# Interface Replacements in a Nanobody against a Saprospirales Pseudouridine Synthase Domain

The target is an RsuA/RluA-like pseudouridine synthase domain from Saprospirales; enzymes of this family convert uridine to pseudouridine in RNA. Every structure and outcome below is a structure model's prediction, not an assay result. Residues are numbered sequentially along each chain.

Target sequence: MLQIHIIKETKDWMVISKPAGIQVERNPFGPSVESLVYAHLEAERRNPYVGIVHRLDRVTTGVVLVAKHRSVLRKLNRQFVEKDVRKTYLAAVSQPPPSEQGTLHHWLEKDRAAKRAIVHKEPIGKARECLLNYKVLTTTSDNRTLLELEPLTGRYHQIRAQLAFEGCPVAGDVHYGAAQPYQDHHIMLHAWKLEFFDERKKDRRLVEAPLPEWAEALK

Starting nanobody: QVQLVESGGGLVQPGGSLRLSCAASGFTGSPNLMAWFRQAPGKEREGVSWLNVKSGRTTYVDSVKDRFTISRHNANNTVYLQMNMLKPEDTAIYYCAAYVNVGGGGFDGDLIYWGQGTQVTVSS

Modelled complex:
Amino acid sequence: MLQIHIIKETKDWMVISKPAGIQVERNPFGPSVESLVYAHLEAERRNPYVGIVHRLDRVTTGVVLVAKHRSVLRKLNRQFVEKDVRKTYLAAVSQPPPSEQGTLHHWLEKDRAAKRAIVHKEPIGKARECLLNYKVLTTTSDNRTLLELEPLTGRYHQIRAQLAFEGCPVAGDVHYGAAQPYQDHHIMLHAWKLEFFDERKKDRRLVEAPLPEWAEALK
Amino acid sequence: QVQLVESGGGLVQPGGSLRLSCAASGFTGSPNLMAWFRQAPGKEREGVSWLNVKSGRTTYVDSVKDRFTISRHNANNTVYLQMNMLKPEDTAIYYCAAYVNVGGGGFDGDLIYWGQGTQVTVSS
């Protein structure tokens, strides 16, 4: 039975650790972050509000911030729009990028038929600019590499697509060219940390998901 | 029409200091995030520092942390990069960038504007 892991819960919001294999928003085919949070909150009140603030890909694990009230959703959405939220990811790749750190700067468009992002190194057509900061945390003797990532834009499949374009697809991400799968609907990409402003406390919050086994092994 | 104009680059000896300026104009509102990027000879452009315009929060890449300071003037759209303890590896063209959300939620609605760049050279 798939169960939700709550990292932090307040009167206004909660942060959960999303498992791989489920999407954030409700769907008719199985559990989602939204439906699991609803079930959790329903234990304390009828018809609770669940406000989806941001999403992770189905295959991605890690932090998801959820609003418990409509007014809180509006305030949190404003922070995402105003870039007052910082998101830090971890990824495993089969070989290090050319530099120990840098910024990947590309133009990305969604291919709806193929359900994937197409990345270009120059502006073209309807492709939109995307920026991804990275740094290498560790590289093993067999070139397995742990990356720390900070997306500066939030395009469709951005991290997966930009890393693949640079020759460093996320481990397990066969849709973007990894040599081998990892687990069913699960790639080695993890939404590790989320930093945002807590309006009630008038203070910034840093919330951290536990590391997955693959990341622990590489630290 | 949005314009970003960098100034303050130049030649400086190792250990020296420079202050870069970025004058931003032509926005209907304020940008959400201002940033400095740099491109060293033969390398890709990389981020250096970011300033959230509303909150004042700043972020730096590790290689410049504690040496560089991003700041803004309260009354206008000018952003600065104070660069101290400069090293030869800081030699690059420095670019100002501004992030503007033009509708849609979160990070997906961003447009990014770039300045033309200003040269910083650190050598003896």
């Amino acid at each position: 039975m798939l169960q939700i892991h709550i990292i932090k819960e307040t009167k206004d919001w909660m942060v959960i650790s999303k498992p791989a294999g489920i999407q954030v928003e409700r769907n008719p085919f199985g559990p989602s972050v939204e439906s699991l949070v609803y079930a959790h909150l329903e234990a304390e009140r009828r018809n609770p509000y669940v406000g989806i603030v941001h999403r992770l890909d189905r295959v991605t694990t890690g932090v998801v911030l959820v609003a418990k009230h409509r007014s809180v959703l509006r305030k949190l959405n404003r922070q995402f729009v105003e870039k007052d939220v910082r998101k830090t990811y971890l990824a495993a790749v089969s070989q290090p990028p050319p530099s120990e750190q840098g910024t990947l700067h590309h133009w990305l468009e969604k291919d709806r038929a193929a359900k994937r992002a197409i990345v270009h190194k120059e502006p073209i057509g309807k492709a939109r600019e995307c920026l991804l900061n990275y740094k290498v945390l560790t590289t093993t003797s067999d070139n397995r590499t742990l990356l720390e990532l900070e997306p500066l834009t939030g395009r469709y499949h951005q991290i997966r697509a930009q890393l693949a374009f640079e020759g460093c697809p996320v481990a397990g991400d066969v849709h973007y060219g990894a040599a081998q799968p990892y687990q069913d609907h699960h790639i080695m990409l993890h939404a590790w940390k989320l930093e945002f402003f807590d309006e009630r406390k008038k203070d910034r919050r840093l919330v951290e998901a536990p590391l997955p086994e693959w990341a622990e092994a590489l630290k | 029409q949005v314009q970003l104009v960098e100034s303050g680059g130049g030649l400086v000896q190792p250990g020296g200091s420079l202050r870069l300026s970025c004058a931003a104009s032509g926005f209907t509102g304020s940008p959400n995030l201002m940033a400095w990027f740099r491109q060293a000879p033969g390398k890709e452009r990389e981020g250096v520092s970011w300033l959230n315009v509303k909150s004042g929060r700043t972020t730096y890449v590790d290689s410049v942390k504690d040496r560089f300071t991003i700041s803004r003037h309260n009354a206008n759209n000018t952003v600065y990069l104070q660069m101290n303890m400069l090293k030869p590896e800081d030699t690059a063209i420095y670019y100002c960038a501004a992030y503007v959300n033009v509708g849609g939620g979160g990070f997906d609605g961003d447009l990014i504007y770039w300045g033309q760049g200003t040269q910083v050279t650190v050598s003896s």

The starting design places all three CDRs on a mixed surface of the target. Its N32 and L33 (CDR1) lie against target E82 and K83. In CDR2, K54 pairs with E82 and R57 with D84, while W50 covers N133 and L152. In CDR3, Y99 and I112 cover the greasy L131, F107 lies over K83, K87, T153 and G154, and the acids D108 and D110 pair with R155 and K83. This design is the first current lead, and each mutant is compared with the lead of its moment.

## 1. F107D/D108W

Both replacements are in CDR3. F107 packs against target K83, K87, T153 and G154, and its backbone hydrogen-bonds with that of G154. D108 forms a salt bridge with R155, and its backbone bonds to R128 and R155. The double mutant is inferior by the score, so the starting design remains the lead. The model offers no pose reliable enough to read new contacts. Losing the aromatic packing and the acid together may be the cause, but the pair cannot be separated.

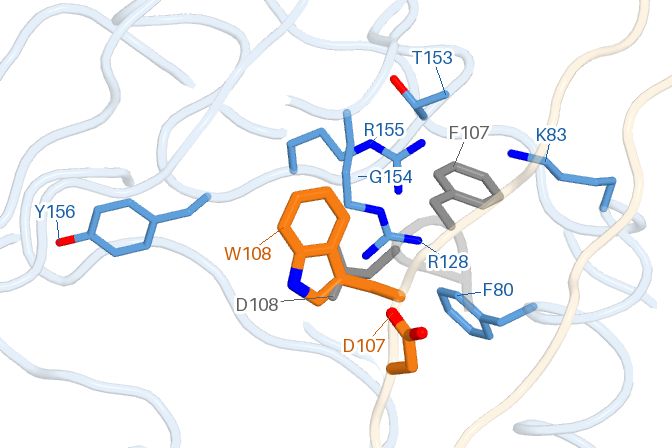
F107D/D108W laid onto the earlier design's pose, with the old side chains gray, the new ones orange and target residues including K83, G154 and R155 blue. Here and below, any dashes link polar atoms that lie close in one sampled model; the text counts only contacts that most of the models share.

## 2. Y99R

Y99, in CDR3, rests on target L131. Replacing it with arginine gives a mutant that is far inferior by the score, and the lead is unchanged. Its pose is too uncertain to interpret. A likely reason is that a charged side chain suits the greasy L131 poorly.

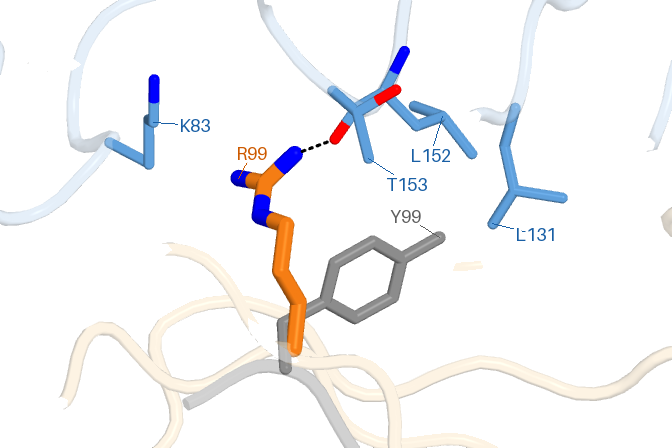
Y99R in close-up, with target K83, L131, L152 and T153.

## 3. N52Q/T59V

These CDR2 replacements affect N52, whose side chain hydrogen-bonds to the backbone of target E82 and K83, and T59, which only grazes R86. Predicted affinity is much lower, and the starting design stays in the lead. No trustworthy interface emerges. Glutamine keeps the amide but is longer, which may disturb N52's bonds; the contribution of T59V is unknown.

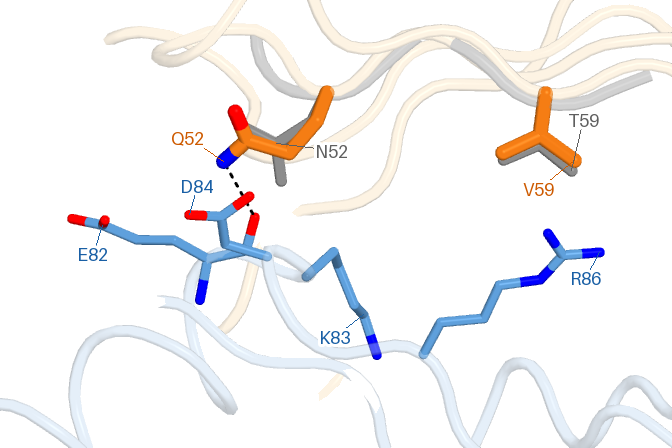
N52Q/T59V in close-up, with target E82, K83, D84 and R86.

## 4. N52D/D108T

Here N52 becomes an acid, while D108, with its salt bridge to target R155, becomes a neutral threonine. The mutant is far inferior by the score and is not carried forward. Its placement is again unreliable. The new acid at 52 would probably be repelled by nearby E82 and D84, though the loss of charge at 108 could also contribute.

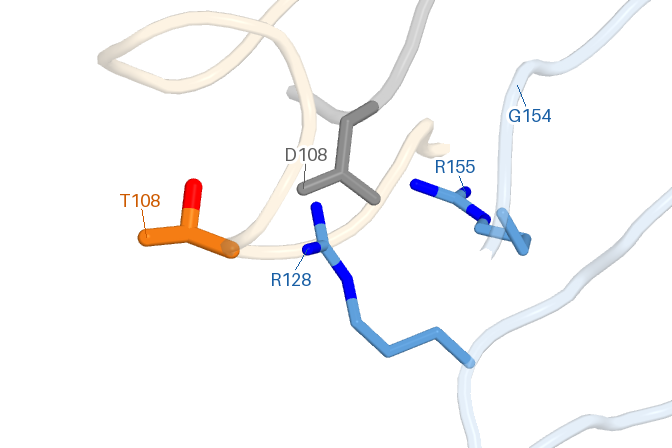
D108T, from the N52D/D108T mutant, laid onto the earlier design's pose near target R128, G154 and R155.

## 5. I112H

I112 sits late in CDR3 and packs on target E129 and L131. With histidine in its place, predicted affinity falls a long way, leaving the lead as it was. The model does not settle on a dependable pose. A more polar ring is probably a poor substitute for a greasy side chain beside L131.

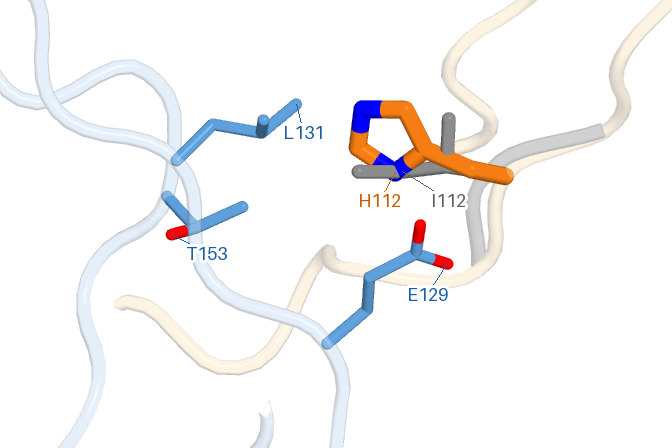
I112H laid onto the earlier design's pose, with target E129, L131 and T153.

## 6. D108S/D110N

Both replacements remove acids from CDR3: D108 pairs with target R155, and D110 with K83. Each also bonds to R155 through its backbone. By the score this mutant is far inferior, and the starting design is retained. New contacts cannot be read with confidence. Removing two negative charges from a basic patch is a plausible cause, with neither position isolated.

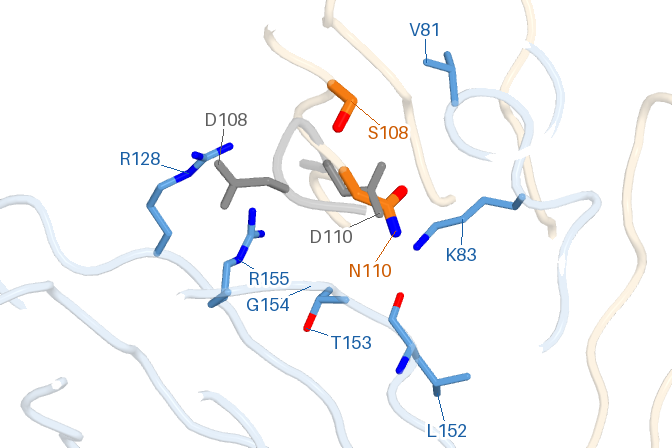
D108S/D110N laid onto the earlier design's pose, with target K83, R128 and R155 among the residues shown.

## 7. N52R

Position 52 is changed alone this time, from asparagine, bonded to the backbone of target E82 and K83, to arginine. The mutant is superior by the score and becomes the current lead. R52 keeps a side-chain hydrogen bond to the backbone of K83 and packs on D84. Its positive charge probably suits this acidic edge, which includes E82 and D84.

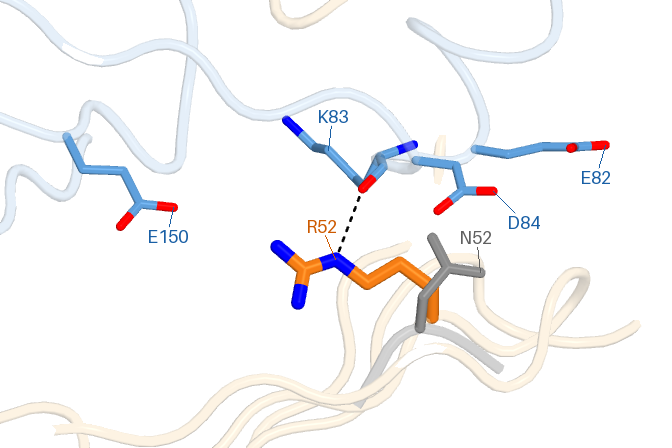
N52R in close-up, with target E82, K83, D84 and E150.

## 8. Y99F

In the N52R lead, Y99 packs on target L131 and L152. Phenylalanine removes only the ring's hydroxyl. Predicted affinity is higher, and Y99F joins N52R in the lead. F99 still covers both leucines and now also packs on K83. The likely benefit is a less polar ring against a greasy surface.

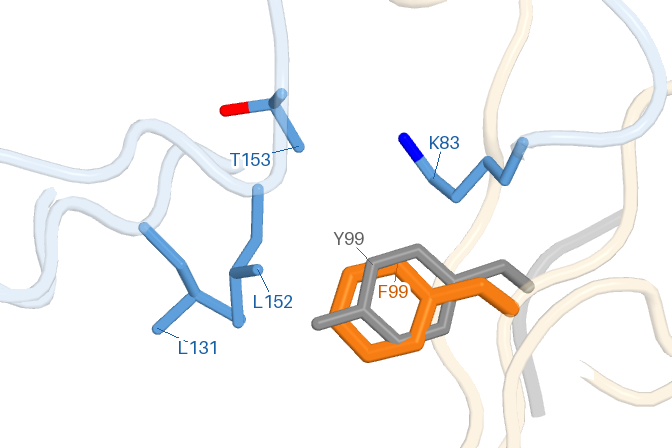
Y99F in close-up, with target K83, L131, L152 and T153.

## 9. N101D

N101, in CDR3, packs on target V81. Changing it to aspartate leaves the score about the same, and the lead keeps N101. D101 packs on V81 as before. Elsewhere, F99 gains contact with T153 while F107 loses F80. These small shifts do not clearly favor either side chain.

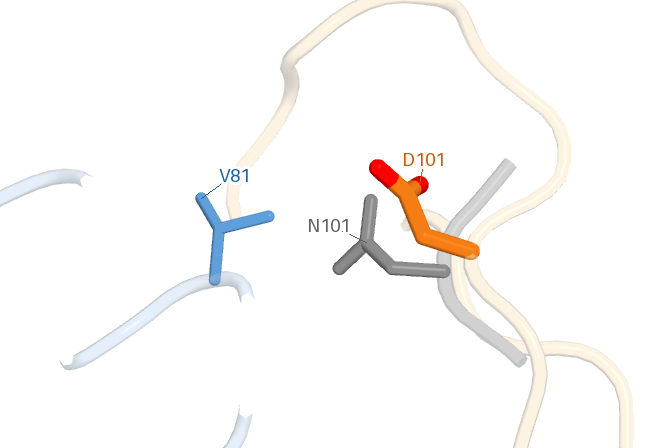
N101D in close-up, with target V81.

## 10. N32D/F107E

This mutant introduces two acids. N32, in CDR1, hydrogen-bonds to the backbone of target V81 and packs on E82 and K83; F107 packs on F80, K83, K87, L152 and T153, with a backbone bond to G154. The mutant is superior by the score, and both replacements enter the lead. D32 retains its packing but loses the V81 bond. E107 touches F80 and forms a salt bridge with K87, an attraction that may outweigh the lost aromatic packing. The pair shares the credit.

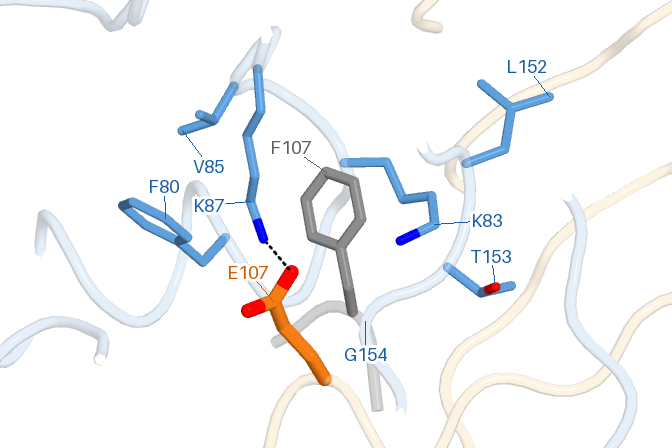
F107E, from the N32D/F107E mutant, with target F80, K87 and G154 among the residues shown.

## 11. F99Q/E107D

F99 now packs on target K83, L131, L152 and T153, and E107 pairs with K87. Glutamine and aspartate replace them. Predicted affinity is far lower, so the lead stands. Q99 keeps K83 and bonds to the backbone of L152, but loses its packing on L131. D107 loses K87 and sits by G154 and R155, while D108 loses its salt bridge to R155. Weaker greasy packing and lost charge pairing both fit the result.

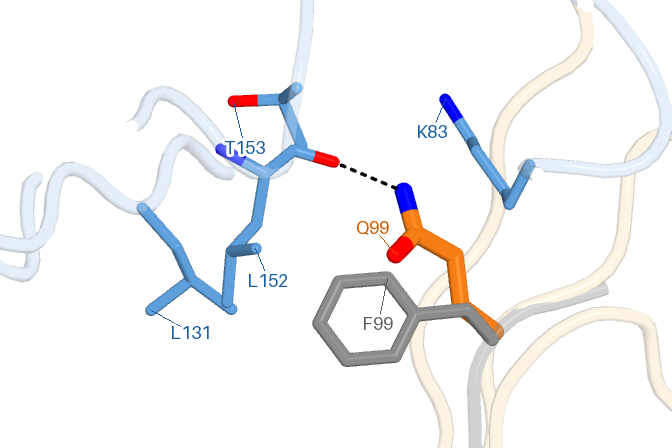
F99Q, from the F99Q/E107D mutant, with target K83, L131, L152 and T153.

## 12. L33A/D110E

L33, in CDR1, packs on target K83, which also forms a salt bridge with D110. The replacements shorten the first side chain and lengthen the second. The mutant is far inferior by the score and is set aside. Its pose is not dependable. Alanine offers less surface to K83, and glutamate may place its charge differently; the two effects remain entangled.

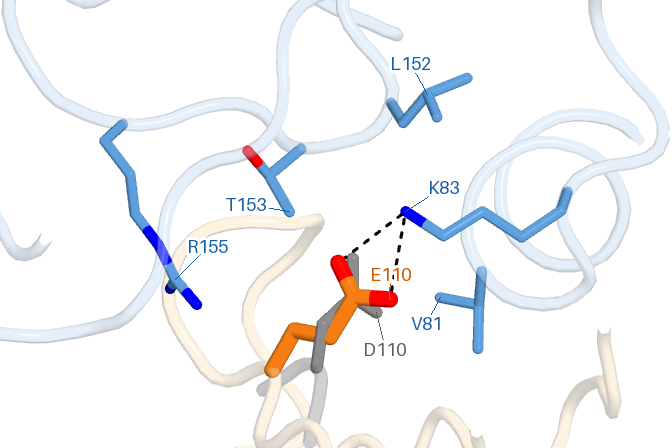
D110E, from the L33A/D110E mutant, with target V81, K83 and R155 among the residues shown.

## 13. L33Y/T59V

L33 again starts on target K83, and T59 lies at the margin near R86 and E150. With tyrosine and valine in their places, predicted affinity drops sharply, and the lead does not change. The model gives no firm interface. Tyrosine's bulk may fit poorly where leucine sits, but T59V also remains a possible contributor.

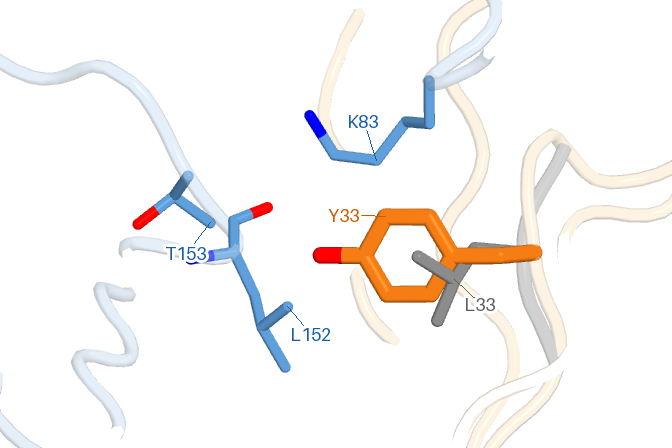
L33Y, from the L33Y/T59V mutant, laid onto the earlier design's pose near target K83, L152 and T153.

## 14. S55D

S55, in CDR2, hydrogen-bonds to target D84 through both side chain and backbone. Replacing it with aspartate makes the mutant far inferior by the score, and S55 is kept. D55 loses those bonds and brings a second negative charge close to D84, so repulsion is the likely reason. R52 gains a salt bridge with D84, but W50 loses its contacts with E150.

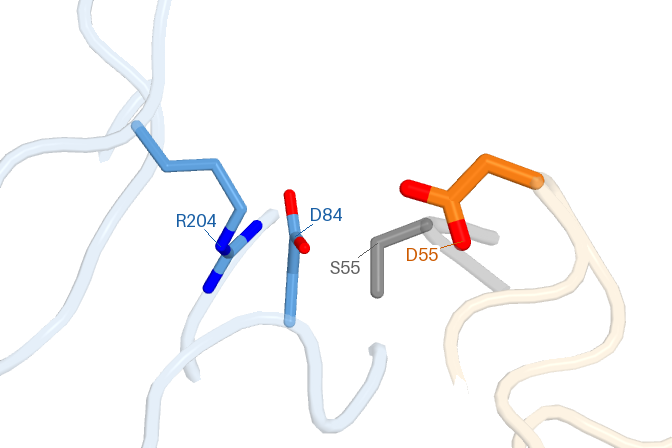
S55D in close-up, with target D84 and R204.

## 15. F99S

F99 is replaced alone, exchanging its packing on target K83, L131, L152 and T153 for a small, polar serine. Predicted affinity is far lower; the lead retains phenylalanine. S99 only grazes K83, although R52 gains packing there. The greasy surface around L131 and L152 probably loses too much cover.

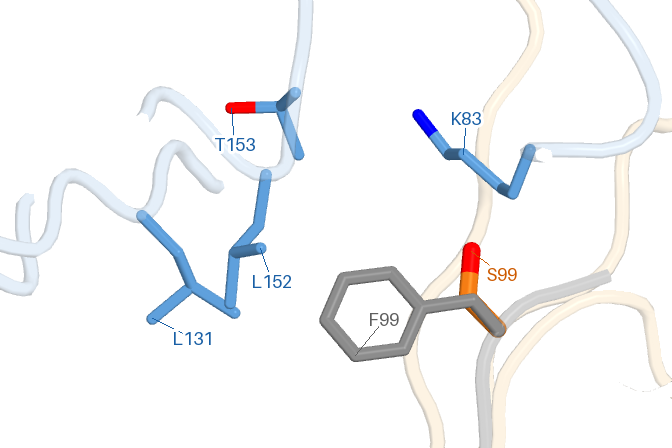
F99S in close-up, with target K83, L131, L152 and T153.

## 16. D108Y

D108 forms salt bridges with target R128 and R155, and its backbone bonds to both. Tyrosine leaves the score essentially level, and D108 stays in the lead. Y108 keeps the backbone bonds and packs on R155, while D110 gains a salt bridge with R155. These contacts may compensate for the lost acid.

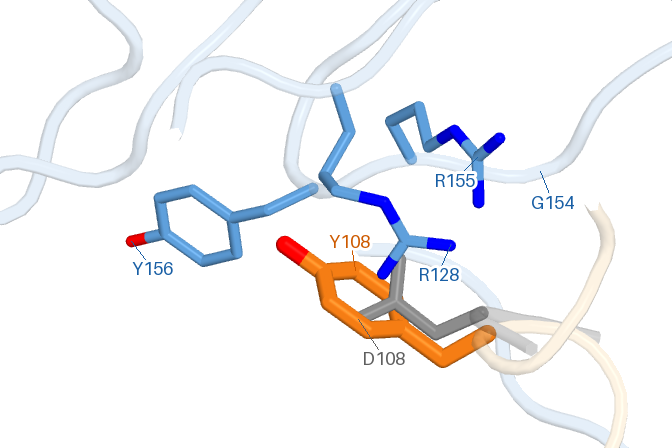
D108Y in close-up, with target R128, G154, R155 and Y156.

## Final design

The overall best design carries N32D, N52R, Y99F and F107E, and is far superior by the score to the starting design. In its predicted complex, R52 also forms a salt bridge with target E150, and R57 pairs with E195.

Final nanobody: QVQLVESGGGLVQPGGSLRLSCAASGFTGSPDLMAWFRQAPGKEREGVSWLRVKSGRTTYVDSVKDRFTISRHNANNTVYLQMNMLKPEDTAIYYCAAFVNVGGGGEDGDLIYWGQGTQVTVSS

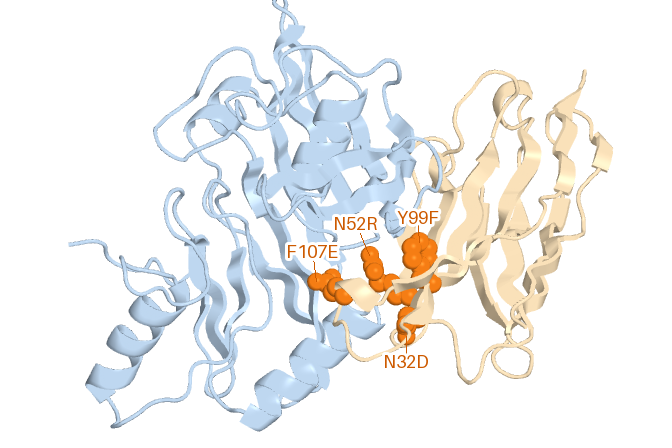
The whole final complex, with the target pale blue, the binder pale orange and the side chains that differ from the start shown as orange spheres.

## What this target wants from a binder

The predictions favor a greasy, aromatic center with charges matched around it. Position 99 wants phenylalanine over target L131 and L152: tyrosine scores lower, and arginine and serine fare far worse. Position 112 favors isoleucine over histidine beside L131.

At the acidic edge around E82, D84 and E150, arginine suits position 52, and S55 should not become an acid. Aspartate and glutamine at 52 fail only alongside other changes, so their own costs are uncertain. L33 is best left alone for now, since its alanine and tyrosine versions were also tested only in pairs.

Near K83, K87, R128 and R155, acids are generally welcome. E107 can pair with K87, though its gain is shared with N32D. D110 pairs with K83 and is worth keeping, although its replacements were never isolated. The acid at 108 is not strictly required, because tyrosine performs about equally; position 101 likewise tolerates asparagine or aspartate. The main things to avoid are polar or charged side chains against the leucines and added negative charge beside D84.